Substitutions in an antibody Fv modelled against Ycf3

The binder covers a largely helical surface of an archaeal protein annotated as photosystem I assembly protein Ycf3, where leucines lie among charged side chains and short loops. It is an antibody Fv with a heavy and a light chain. The structures, and every effect on binding described here, are a computational model's plausible estimates, and none is a measurement.

Target sequence: MNNKEKVLLHKGMDKVKRMEFLDALEIFERVLTMNPQIPDAWNNKGVALFRLGRPEEALECYARAQEIEPENLDALRNRAFVLRSLGRMEEALETYDTVLQKGGDAIDLESTAFVLTALGRLEEAINCLLLARDKAPLDRFETEIEQLKGMIEQKRSEADSVPGESSADEENSEGKE

Starting Fv: VH: QVQLVQSGAEVKKPGSSVKVSCKASGGSISSNNVSWVRQAPGQGLEWMGWIYPDNGKINYAQKFQGRVIITADESSNTAYMELNSLKSEDTAVYYCAKIDYTASFKSKKSKIKYDVIWGQGTMVTVSS VL: DIVLTQTPLSLPVSLGDQASISCRSSQSLEDKDGRISLHWYLQKPGQSPKLLIYKASNRASGVPDRFSGSGSGTDFTLKISRVEAEDLGVYFCSQDYGGKSVTFGAGTKLELK

This is the structural model for those sequences.
């Protein structure tokens, strides 16, 4: 990346910081016309597009950033967040699985638990948060675990009032190996 | 899988200090806590302390409180253990260790692969 | 501090024997979420310790199924169904209950008769 490209990239990033997303988008398009192999330009273009209400175009930008720099997790995290905002939870889960296999952190596990919760996979979400707590013992993980336990207990109370169903089917949420 | 490579063996005089390094590769030093464990010749394992580099929380074993300093430098992907006021009883192999796991939640049943990765050990000899 | 007491300290065996090693904790290692903070390691001569069993009963990656862990509360057992030559060495239990400190048992040396 030459000095002209660096200066322009930083100007675009300053526009993002000031929440001037249309101006930022124009700058990043200029940078990428000069050099389409700049992962930060693709990633920040995606951020601007998302804030401008153009999430599908943002996803394409994050895909290009990830192609250029596969070990950079930020583009994958941004993709997963946009997918969550669109309600595309199974795709978000696949994206977080990629992050976790490349060395994700406790926040990535917390985000995964959010997606699992939205998919109704509550026992797996608890196990995911227990792993997050192991990585970084943040107080909010305890609150989130207790909330999920309450949700499971409510479902069990509702299931116990339905004839012919039993709690024996509830054993499948965590890998013990 | 993460790998941990420690600094080389050291010979020290009583009253001096030693600083052992533990460099991670194939993963981030910050992805979980880093523990320091020592083993005197012919003896068992003795935990010295750990650091959670993500939030900076540190715990020291009571025996070493005041003599041990554990740090991590994310920019060099390296953890350090410094032991001060060395005595002959501090002669040991010093290990760093780190939890390493992958988890997959894509399938109907979660899969977790869990391990603890140890450095190769650093022999520290304290003699007059 | 939580004390772990291992028995026996030395366990002579013949290859193919079943082996059983006990670890007793001075307090319960089970937390409010039902997770047990008890782990087993093998250390071979001249090597770093290697994790065998985590959270009382789960085999670590790559550990053969002849190793199994069991127990709850304060009493824990490691079993080897058929001892092989590669299993010889010193076995340690460890605990990290409450996320504040770690302690180790004194070790059990598994050795040939």
């Amino acid at each position: 990346m030459n000095n002209k490209e660096k200066v322009l990239l930083h100007k675009g990033m300053d526009k993002v910081k000031r929440m001037e997303f249309l101006d930022a988008l124009e700058i990043f398009e200029r940078v990428l016309t000069m050099n389409p192999q700049i992962p930060d330009a693709w990633n920040n273009k995606g951020v601007a597009l998302f804030r401008l209400g153009r999430p599908e175009e943002a996803l394409e930008c994050y895909a290009r950033a990830q192609e250029i720099e596969p070990e950079n997790l930020d583009a994958l995290r941004n993709r997963a967040f946009v997918l969550r905002s669109l309600g595309r939870m199974e795709e978000a889960l696949e994206t977080y699985d990629t992050v976790l296999q490349k060395g994700g952190d406790a926040i990535d596990l917390e985000s995964t638990a959010f997606v699992l919760t939205a998919l109704g996979r509550l026992e797996e979400a608890i196990n995911c948060l227990l792993l997050a707590r192991d990585k970084a013992p943040l107080d909010r993980f305890e609150t989130e675990i207790e909330q999920l336990k309450g949700m499971i207990e409510q479902k069990r109370s509702e299931a116990d009032s339905v004839p012919g169903e039993s709690s024996a089917d509830e054993e499948n949420s965590e890998g013990k190996e | 899988q993460v790998q941990l490579v420690q600094s080389g063996a050291e010979v020290k005089k009583p009253g001096s200090s030693v600083k052992v390094s533990c460099k991670a590769s194939g993963g981030s030093i910050s992805s979980n806590n880093v523990s320091w464990v020592r083993q005197a010749p012919g003896q068992g394992l003795e935990w010295m302390g750990w650091i959670y580099p993500d939030n900076g929380k540190i715990n020291y074993a009571q025996k070493f409180q005041g003599r041990v300093i554990i740090t991590a430098d994310e920019s060099s992907n390296t953890a350090y253990m410094e032991l001060n006021s060395l005595k002959s009883e501090d002669t040991a192999v010093y290990y760093c260790a780190k939890i390493d796991y992958t988890a997959s939640f894509k399938s109907k049943k979660s899969k977790i692969k869990y391990d603890v990765i140890w450095g190769q050990g650093t022999m520290v000899t304290v003699s007059s | 501090d939580i004390v772990l007491t291992q028995t026996p300290l030395s366990l002579p065996v013949s290859l193919g024997d079943q082996a059983s090693i006990s670890c007793r904790s001075s307090q319960s290692l089970e937390d409010k979420d039902g997770r047990i903070s008890l782990h087993w390691y093998l250390q071979k001569p001249g090597q770093s310790p290697k994790l065998l069993i985590y959270k009382a009963s789960n085999r670590a990656s790559g550990v053969p199924d002849r190793f199994s862990g069991s127990g709850s509360g304060t009493d824990f057992t490691l079993k080897i169904s058929r001892v092989e030559a590669e299993d010889l060495g010193v076995y340690f239990c460890s605990q990290d209950y409450g996320g504040k400190s770690v302690t180790f048992g004194a070790g059990t040396k598994l050795e040939l008769k």

Residues are numbered sequentially along each chain, without an antibody numbering scheme. Each mutant is built on and compared with the reference, the best design up to that point, beginning with the starting Fv.

(1) Heavy p.Ser31Asn, in CDR-H1, is predicted to be advantageous. Serine makes a backbone hydrogen bond to target Lys135, whereas asparagine bonds to the backbone of target Gly104 and rests against Asp105. The longer side chain probably helps by reaching this loop. Heavy Ile112 and light Arg35 also gain contact with the target's terminal Glu177. The mutant becomes the reference.

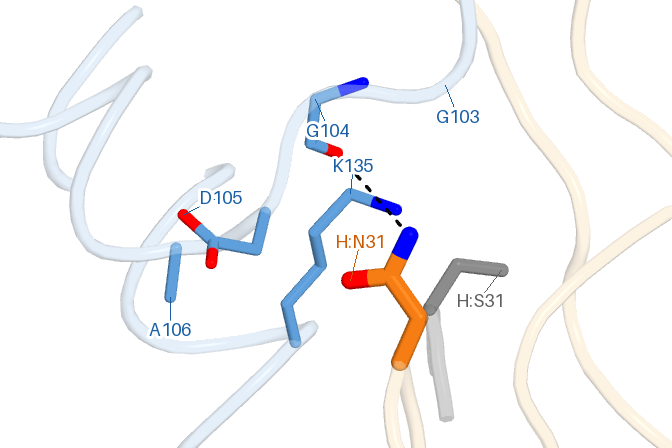
Heavy p.Ser31Asn near target Gly104, Asp105 and Lys135, with the old side chain gray, the new one orange and target residues blue. Here and below, any dashes link polar atoms that lie close in one sampled model; only those that persist from model to model count as bonds in the text.

(2) Heavy p.Phe105Ile, in CDR-H3, is expected to reduce affinity. The phenylalanine lies against target Leu100, Thr112, Leu116, Cys128 and Leu131. Isoleucine keeps the backbone hydrogen bonds to target Asp97 and Arg121, but its side chain meets Leu93, Asp97 and Thr112 instead. A shorter, branched group apparently cannot fill this hydrophobic pocket as the ring does, and phenylalanine stays.

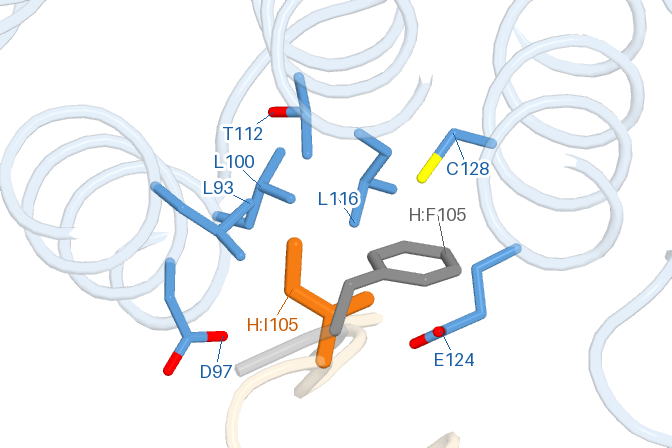
Heavy p.Phe105Ile with target Leu100, Thr112, Leu116 and Cys128.

(3) Heavy p.Tyr52Glu, in CDR-H2, is predicted to be severely damaging. Tyrosine covers target Lys135, Ala136 and Pro137. With glutamate, the complex cannot be modelled reliably, so no new contacts can be described. Replacing an aromatic face with a charge is plausibly costly beside alanine and proline, and the substitution is dropped.

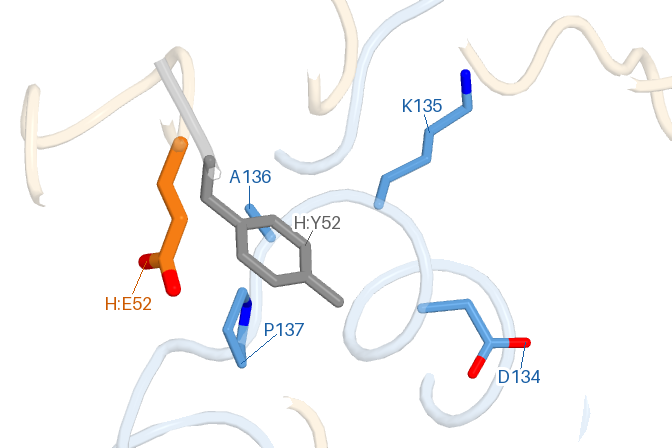
Heavy p.Tyr52Glu beside target Lys135, Ala136 and Pro137.

(4) Heavy p.Tyr101Ile, in CDR-H3, is expected to enhance affinity. Isoleucine preserves contact with target Leu131 and Lys135, while giving up the tyrosine's contact with Leu109 and its hydrogen bond to the Leu131 backbone. The benefit may come from CDR-H1 settling differently. Heavy Asn31 trades its bond to target Gly104 for one to Asp105 and reaches Ile107, and heavy Asn32 now hydrogen-bonds to target Lys135. This mutant is the new reference.

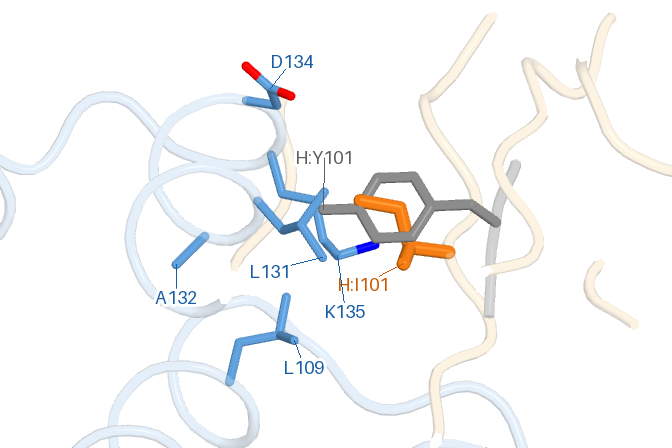
Heavy p.Tyr101Ile with target Leu109, Leu131 and Lys135.

(5) Heavy p.Thr102Leu, also in CDR-H3, is predicted to be tolerated, with no clear gain. Threonine rests against target Gln101, while leucine only grazes Leu100, Gln101 and Gly103. The added hydrophobic bulk seems to find no snug site, and the reference keeps threonine.

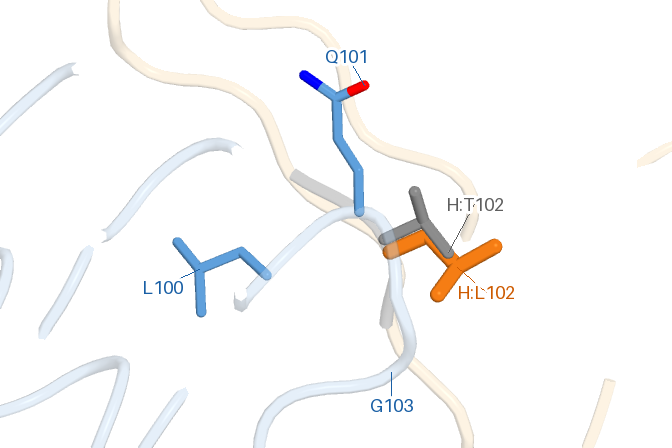
Heavy p.Thr102Leu near target Leu100, Gln101 and Gly103.

(6) For light p.Asp31Ser, in CDR-L1, the expectation is reduced affinity. Aspartate forms a salt bridge with target Arg133, whereas the short, neutral serine makes no lasting contact. Loss of the charge pair is the likeliest cause, and a new bond from heavy Lys57 to the target Pro137 backbone does not compensate. Aspartate is retained.

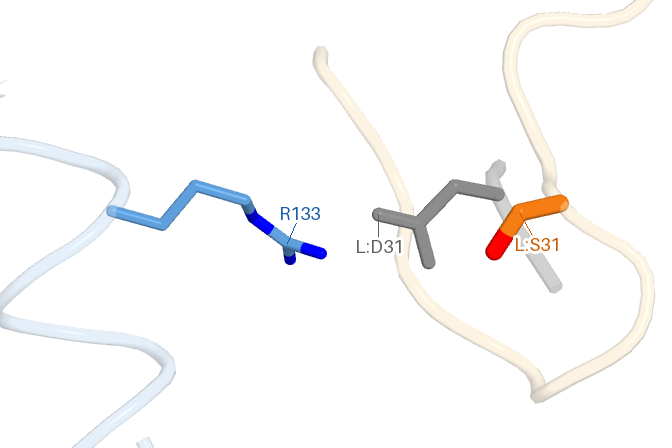
Light p.Asp31Ser opposite target Arg133.

(7) A damaging effect is predicted for heavy p.Ala103Tyr, in CDR-H3. Alanine only skims target Asp97, Leu100 and Gln101. Tyrosine lies against Leu100 and Leu131 and hydrogen-bonds to Asn127, but its neighbours pay a price: heavy Ser104 loses its bond to target Asp97, and heavy Phe105 and Ser107 lose their backbone bonds to target Arg121. The ring probably displaces the loop, and alanine is kept.

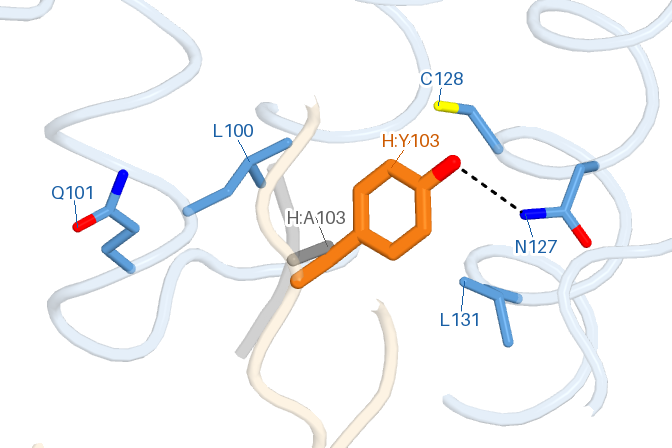
Heavy p.Ala103Tyr with target Leu100, Asn127 and Leu131.

(8) Heavy p.Tyr52Met is expected to reduce affinity. In the current reference, tyrosine spans target Ala136, Pro137 and Leu138. Methionine keeps Ala136 and Pro137 but misses Leu138, and heavy Asn31 loses its bond to target Asp105 and its contact with Ile107. A flexible hydrophobic chain appears to be a poor substitute for a broad ring here, so tyrosine remains.

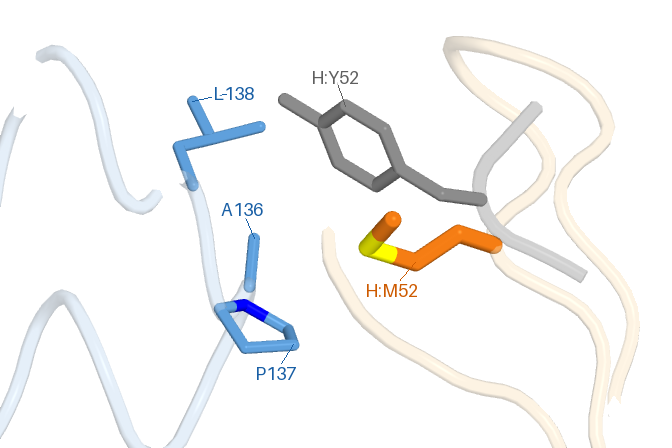
Heavy p.Tyr52Met beside target Ala136, Pro137 and Leu138.

(9) Heavy p.Ala103Asn is predicted to be strongly damaging. Like alanine, asparagine makes only glancing contact with target Asp97, Leu100 and Gln101, and it also brushes Leu131. In CDR-H1, heavy Asn31 and Asn32 lose their hydrogen bonds to target Asp105 and Lys135, respectively. An unpaired amide among leucines may be unfavorable, although the contacts do not fully explain so large a loss. Both larger residues tried fare worse than alanine, which stays.

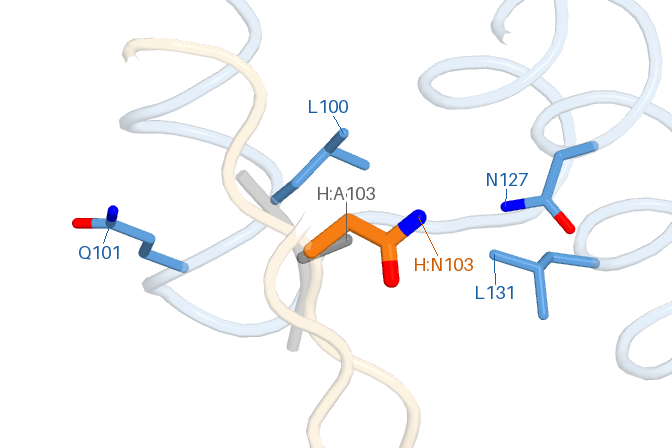
Heavy p.Ala103Asn near target Leu100, Gln101 and Leu131.

(10) Heavy p.Asn31Phe is predicted to be tolerated, leaving the design about level with the reference. Phenylalanine cannot make the asparagine's hydrogen bond to target Asp105, yet it still lies against Asp105 and Ile107. Reaching this patch may matter more than the particular chemistry used. Asparagine is carried forward.

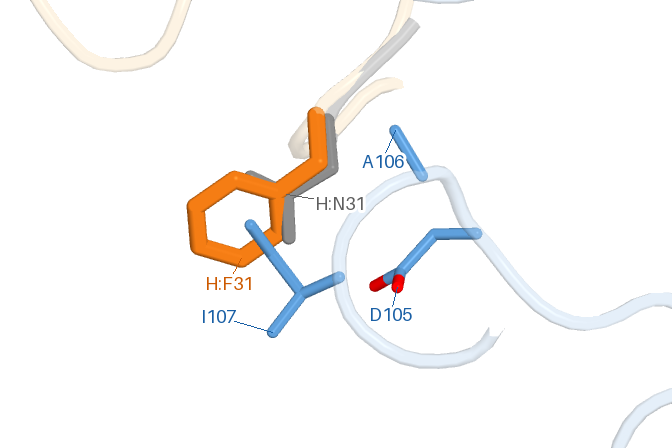
Heavy p.Asn31Phe with target Asp105, Ala106 and Ile107.

(11) Reduced affinity is expected from heavy p.Phe105Val. Valine touches target Asp97, Leu100 and Thr112, but lacks the ring's contacts with Leu116 and Cys128. The backbone bond to target Arg121 is lost, as is the bond from heavy Tyr114 to target Asp134. As with isoleucine, the pocket is probably underfilled, and the substitution is set aside.

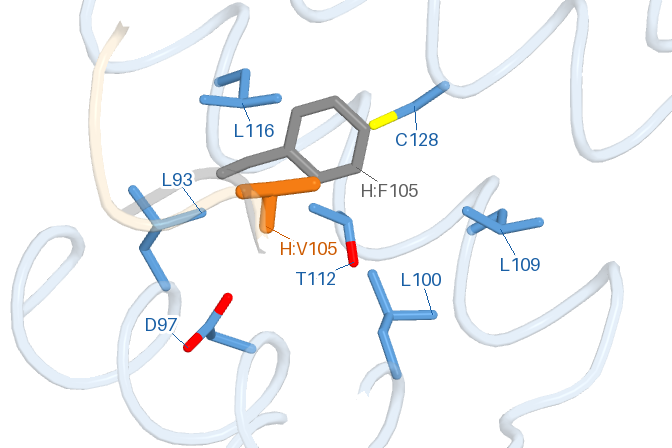
Heavy p.Phe105Val among target Leu100, Thr112, Leu116 and Cys128.

(12) Heavy p.Tyr52Gln is predicted to be damaging. Where tyrosine covers target Ala136, Pro137 and Leu138, glutamine makes only faint contact with Ala136 and Pro137. Heavy Asn31 also parts from target Ile107. Charged, aliphatic and neutral polar replacements all fall short, which suggests that this loop suits an aromatic face. The reference stands.

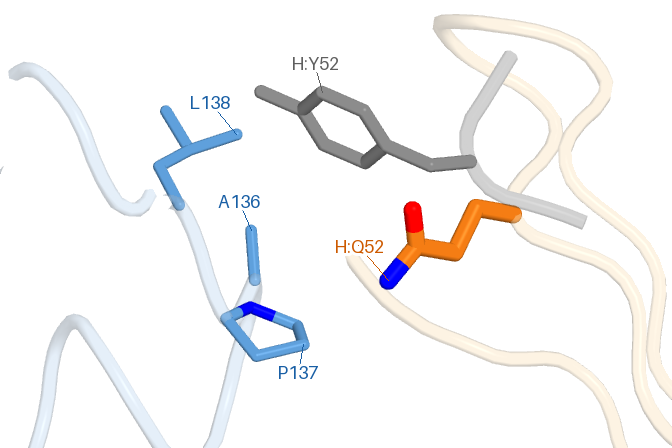
Heavy p.Tyr52Gln beside target Ala136, Pro137 and Leu138.

(13) Heavy p.Phe105Ile, this time alongside heavy Ile101, is expected to reduce affinity sharply. Of the phenylalanine's contacts, isoleucine retains only target Leu100 and the backbone bond to Asp97. Heavy Asn31 loses its bond to target Asp105, which now lies near the similarly charged heavy Asp54. The loss exceeds that of mutant 2, so the cost of removing the ring seems to depend on the surrounding residues. Phenylalanine is again kept.

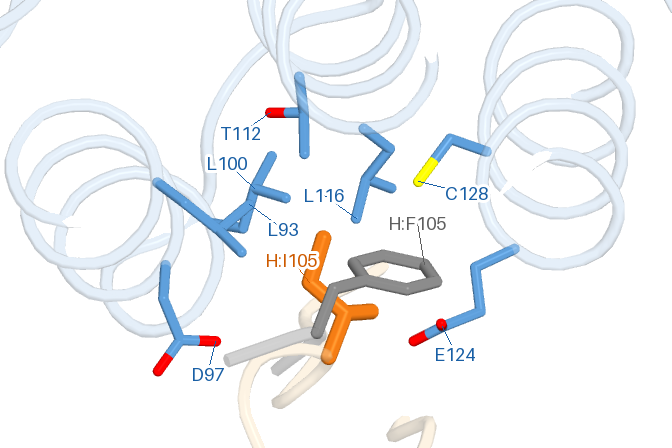
Heavy p.Phe105Ile with target Asp97, Leu100, Thr112, Leu116 and Cys128.

(14) Heavy p.Ser107Thr, in CDR-H3, is predicted to be neutral. Both residues hydrogen-bond to target Arg121 through their backbone, which probably explains why an extra methyl group matters little. The reference keeps serine.

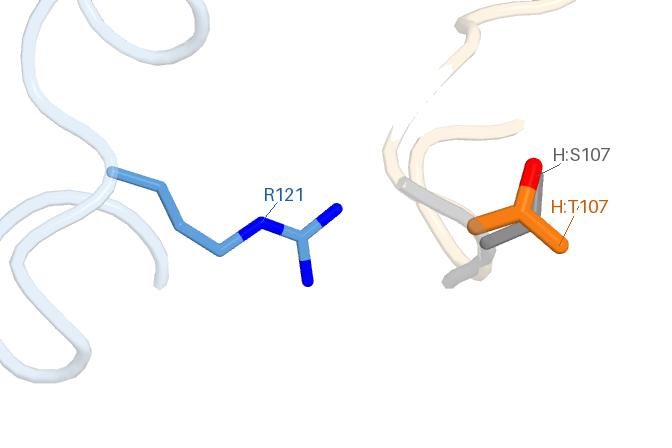
Heavy p.Ser107Thr next to target Arg121.

(15) Heavy p.Asp54Ser, in CDR-H2, and light p.Asp33His, in CDR-L1, are together predicted to be advantageous. Heavy position 54 has no persistent target contact before or after. Light Asp33 forms salt bridges with target Arg133 and Lys149, but also sits near the acidic Glu142 and Glu146. Histidine instead hydrogen-bonds to Glu142 and Lys149 and lies against Ile145, while heavy Lys57 gains a bond to the target Pro137 backbone. A largely neutral ring that can donate and accept hydrogen bonds may suit this mixture of charges. Neither substitution is tested alone, so the gain belongs to the pair, and both enter the reference.

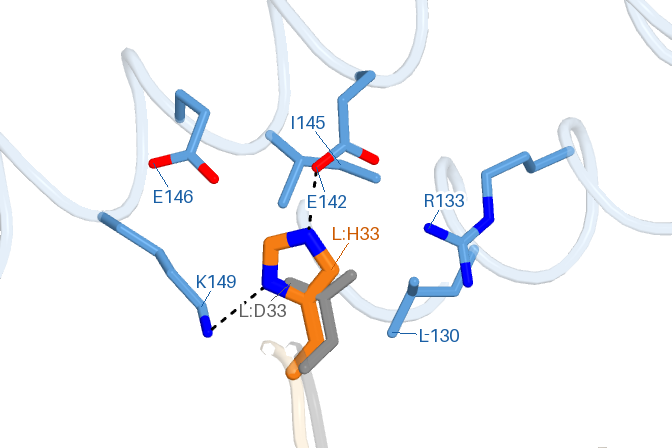
Light p.Asp33His with target Arg133, Glu142, Ile145, Glu146 and Lys149.

(16) Heavy p.Asn55Ala, in CDR-H2, is predicted to be tolerated, without net benefit. Asparagine just brushes target Leu138, and alanine has no regular contact. Heavy Lys57 and Ala103 ease away from target Pro137 and Leu100, respectively, at no evident cost. The position appears peripheral, and the reference is unchanged.

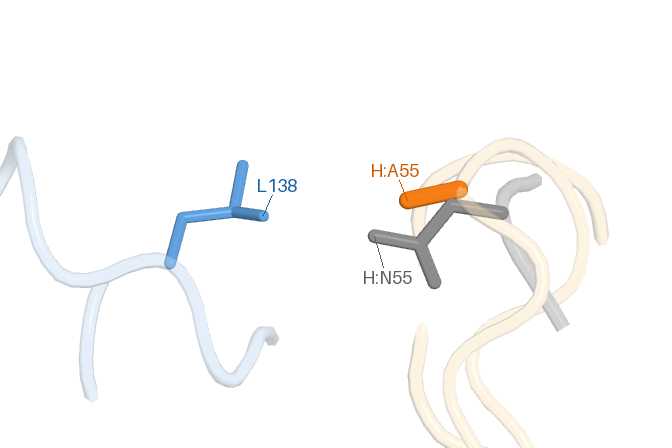
Heavy p.Asn55Ala near target Leu138.

(17) Combining heavy p.Asn32Ile, in CDR-H1, with heavy p.Lys57Arg, in CDR-H2, is expected to reduce affinity. Arginine keeps the lysine's contacts with target Pro137 and adds a salt bridge to Asp139. Isoleucine touches target Lys135 but loses the asparagine's hydrogen bond to it and the contact with Asp105. Backbone bonds from heavy Asn31 to target Ala106 and from heavy Ile99 to target Lys135 also disappear. Disruption of this polar network may outweigh the new salt bridge, but the effects of the substitutions cannot be separated. Neither is adopted.

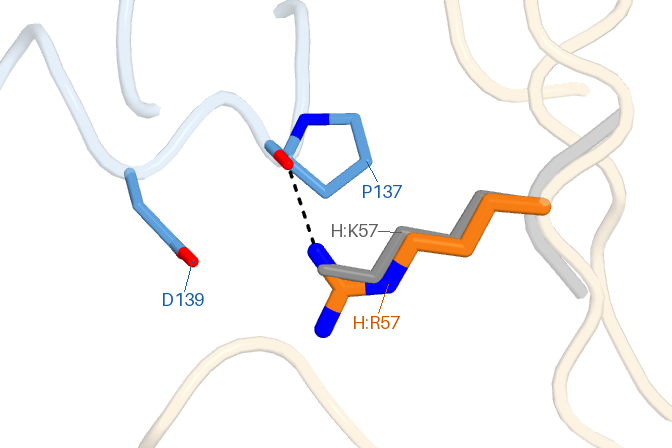
Heavy p.Lys57Arg with target Pro137 and Asp139.

The best design overall is mutant 15, carrying heavy p.Ser31Asn, p.Asp54Ser and p.Tyr101Ile with light p.Asp33His. It is predicted to be far better than the starting Fv, and its interface is modelled with confidence.

Final Fv: VH: QVQLVQSGAEVKKPGSSVKVSCKASGGSISNNNVSWVRQAPGQGLEWMGWIYPSNGKINYAQKFQGRVIITADESSNTAYMELNSLKSEDTAVYYCAKIDITASFKSKKSKIKYDVIWGQGTMVTVSS VL: DIVLTQTPLSLPVSLGDQASISCRSSQSLEDKHGRISLHWYLQKPGQSPKLLIYKASNRASGVPDRFSGSGSGTDFTLKISRVEAEDLGVYFCSQDYGGKSVTFGAGTKLELK

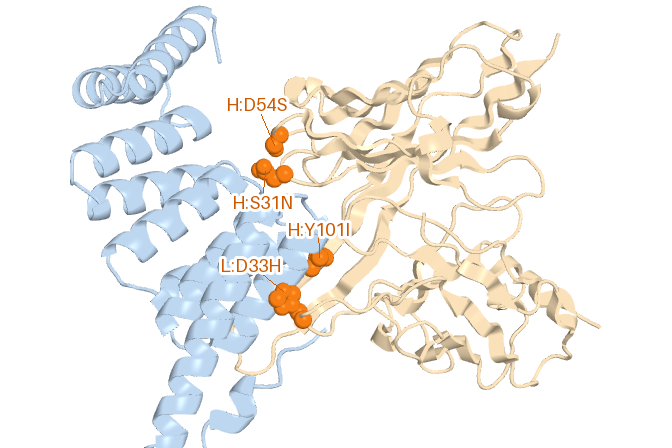
The whole final complex, with the target pale blue, the binder pale orange and side chains that differ from the start shown as orange spheres.

Against this target, the predictions favor aromatic residues at heavy 105, in the pocket formed by target Leu100, Thr112, Leu116 and Cys128, and at heavy 52, across the target loop from Ala136 to Leu138. They favor isoleucine over tyrosine at heavy 101, beside target Leu131 and Lys135, and a small residue at heavy 103, where CDR-H3 runs toward its hydrogen bonds with target Asp97 and Arg121. Heavy 31 does well with a side chain that reaches target Asp105 and Ile107, whether asparagine or phenylalanine.

On the light chain, the predictions favor an acidic residue at position 31, facing target Arg133. Histidine at light 33, between target Glu142 and Lys149, is supported only together with serine at heavy 54. Heavy 55, 102 and 107 accept the replacements tried, without predicted gain. The changes to avoid are removing either aromatic anchor, enlarging heavy 103, neutralizing light 31 and, less certainly, adding contacts at the expense of the hydrogen bonds around target Lys135.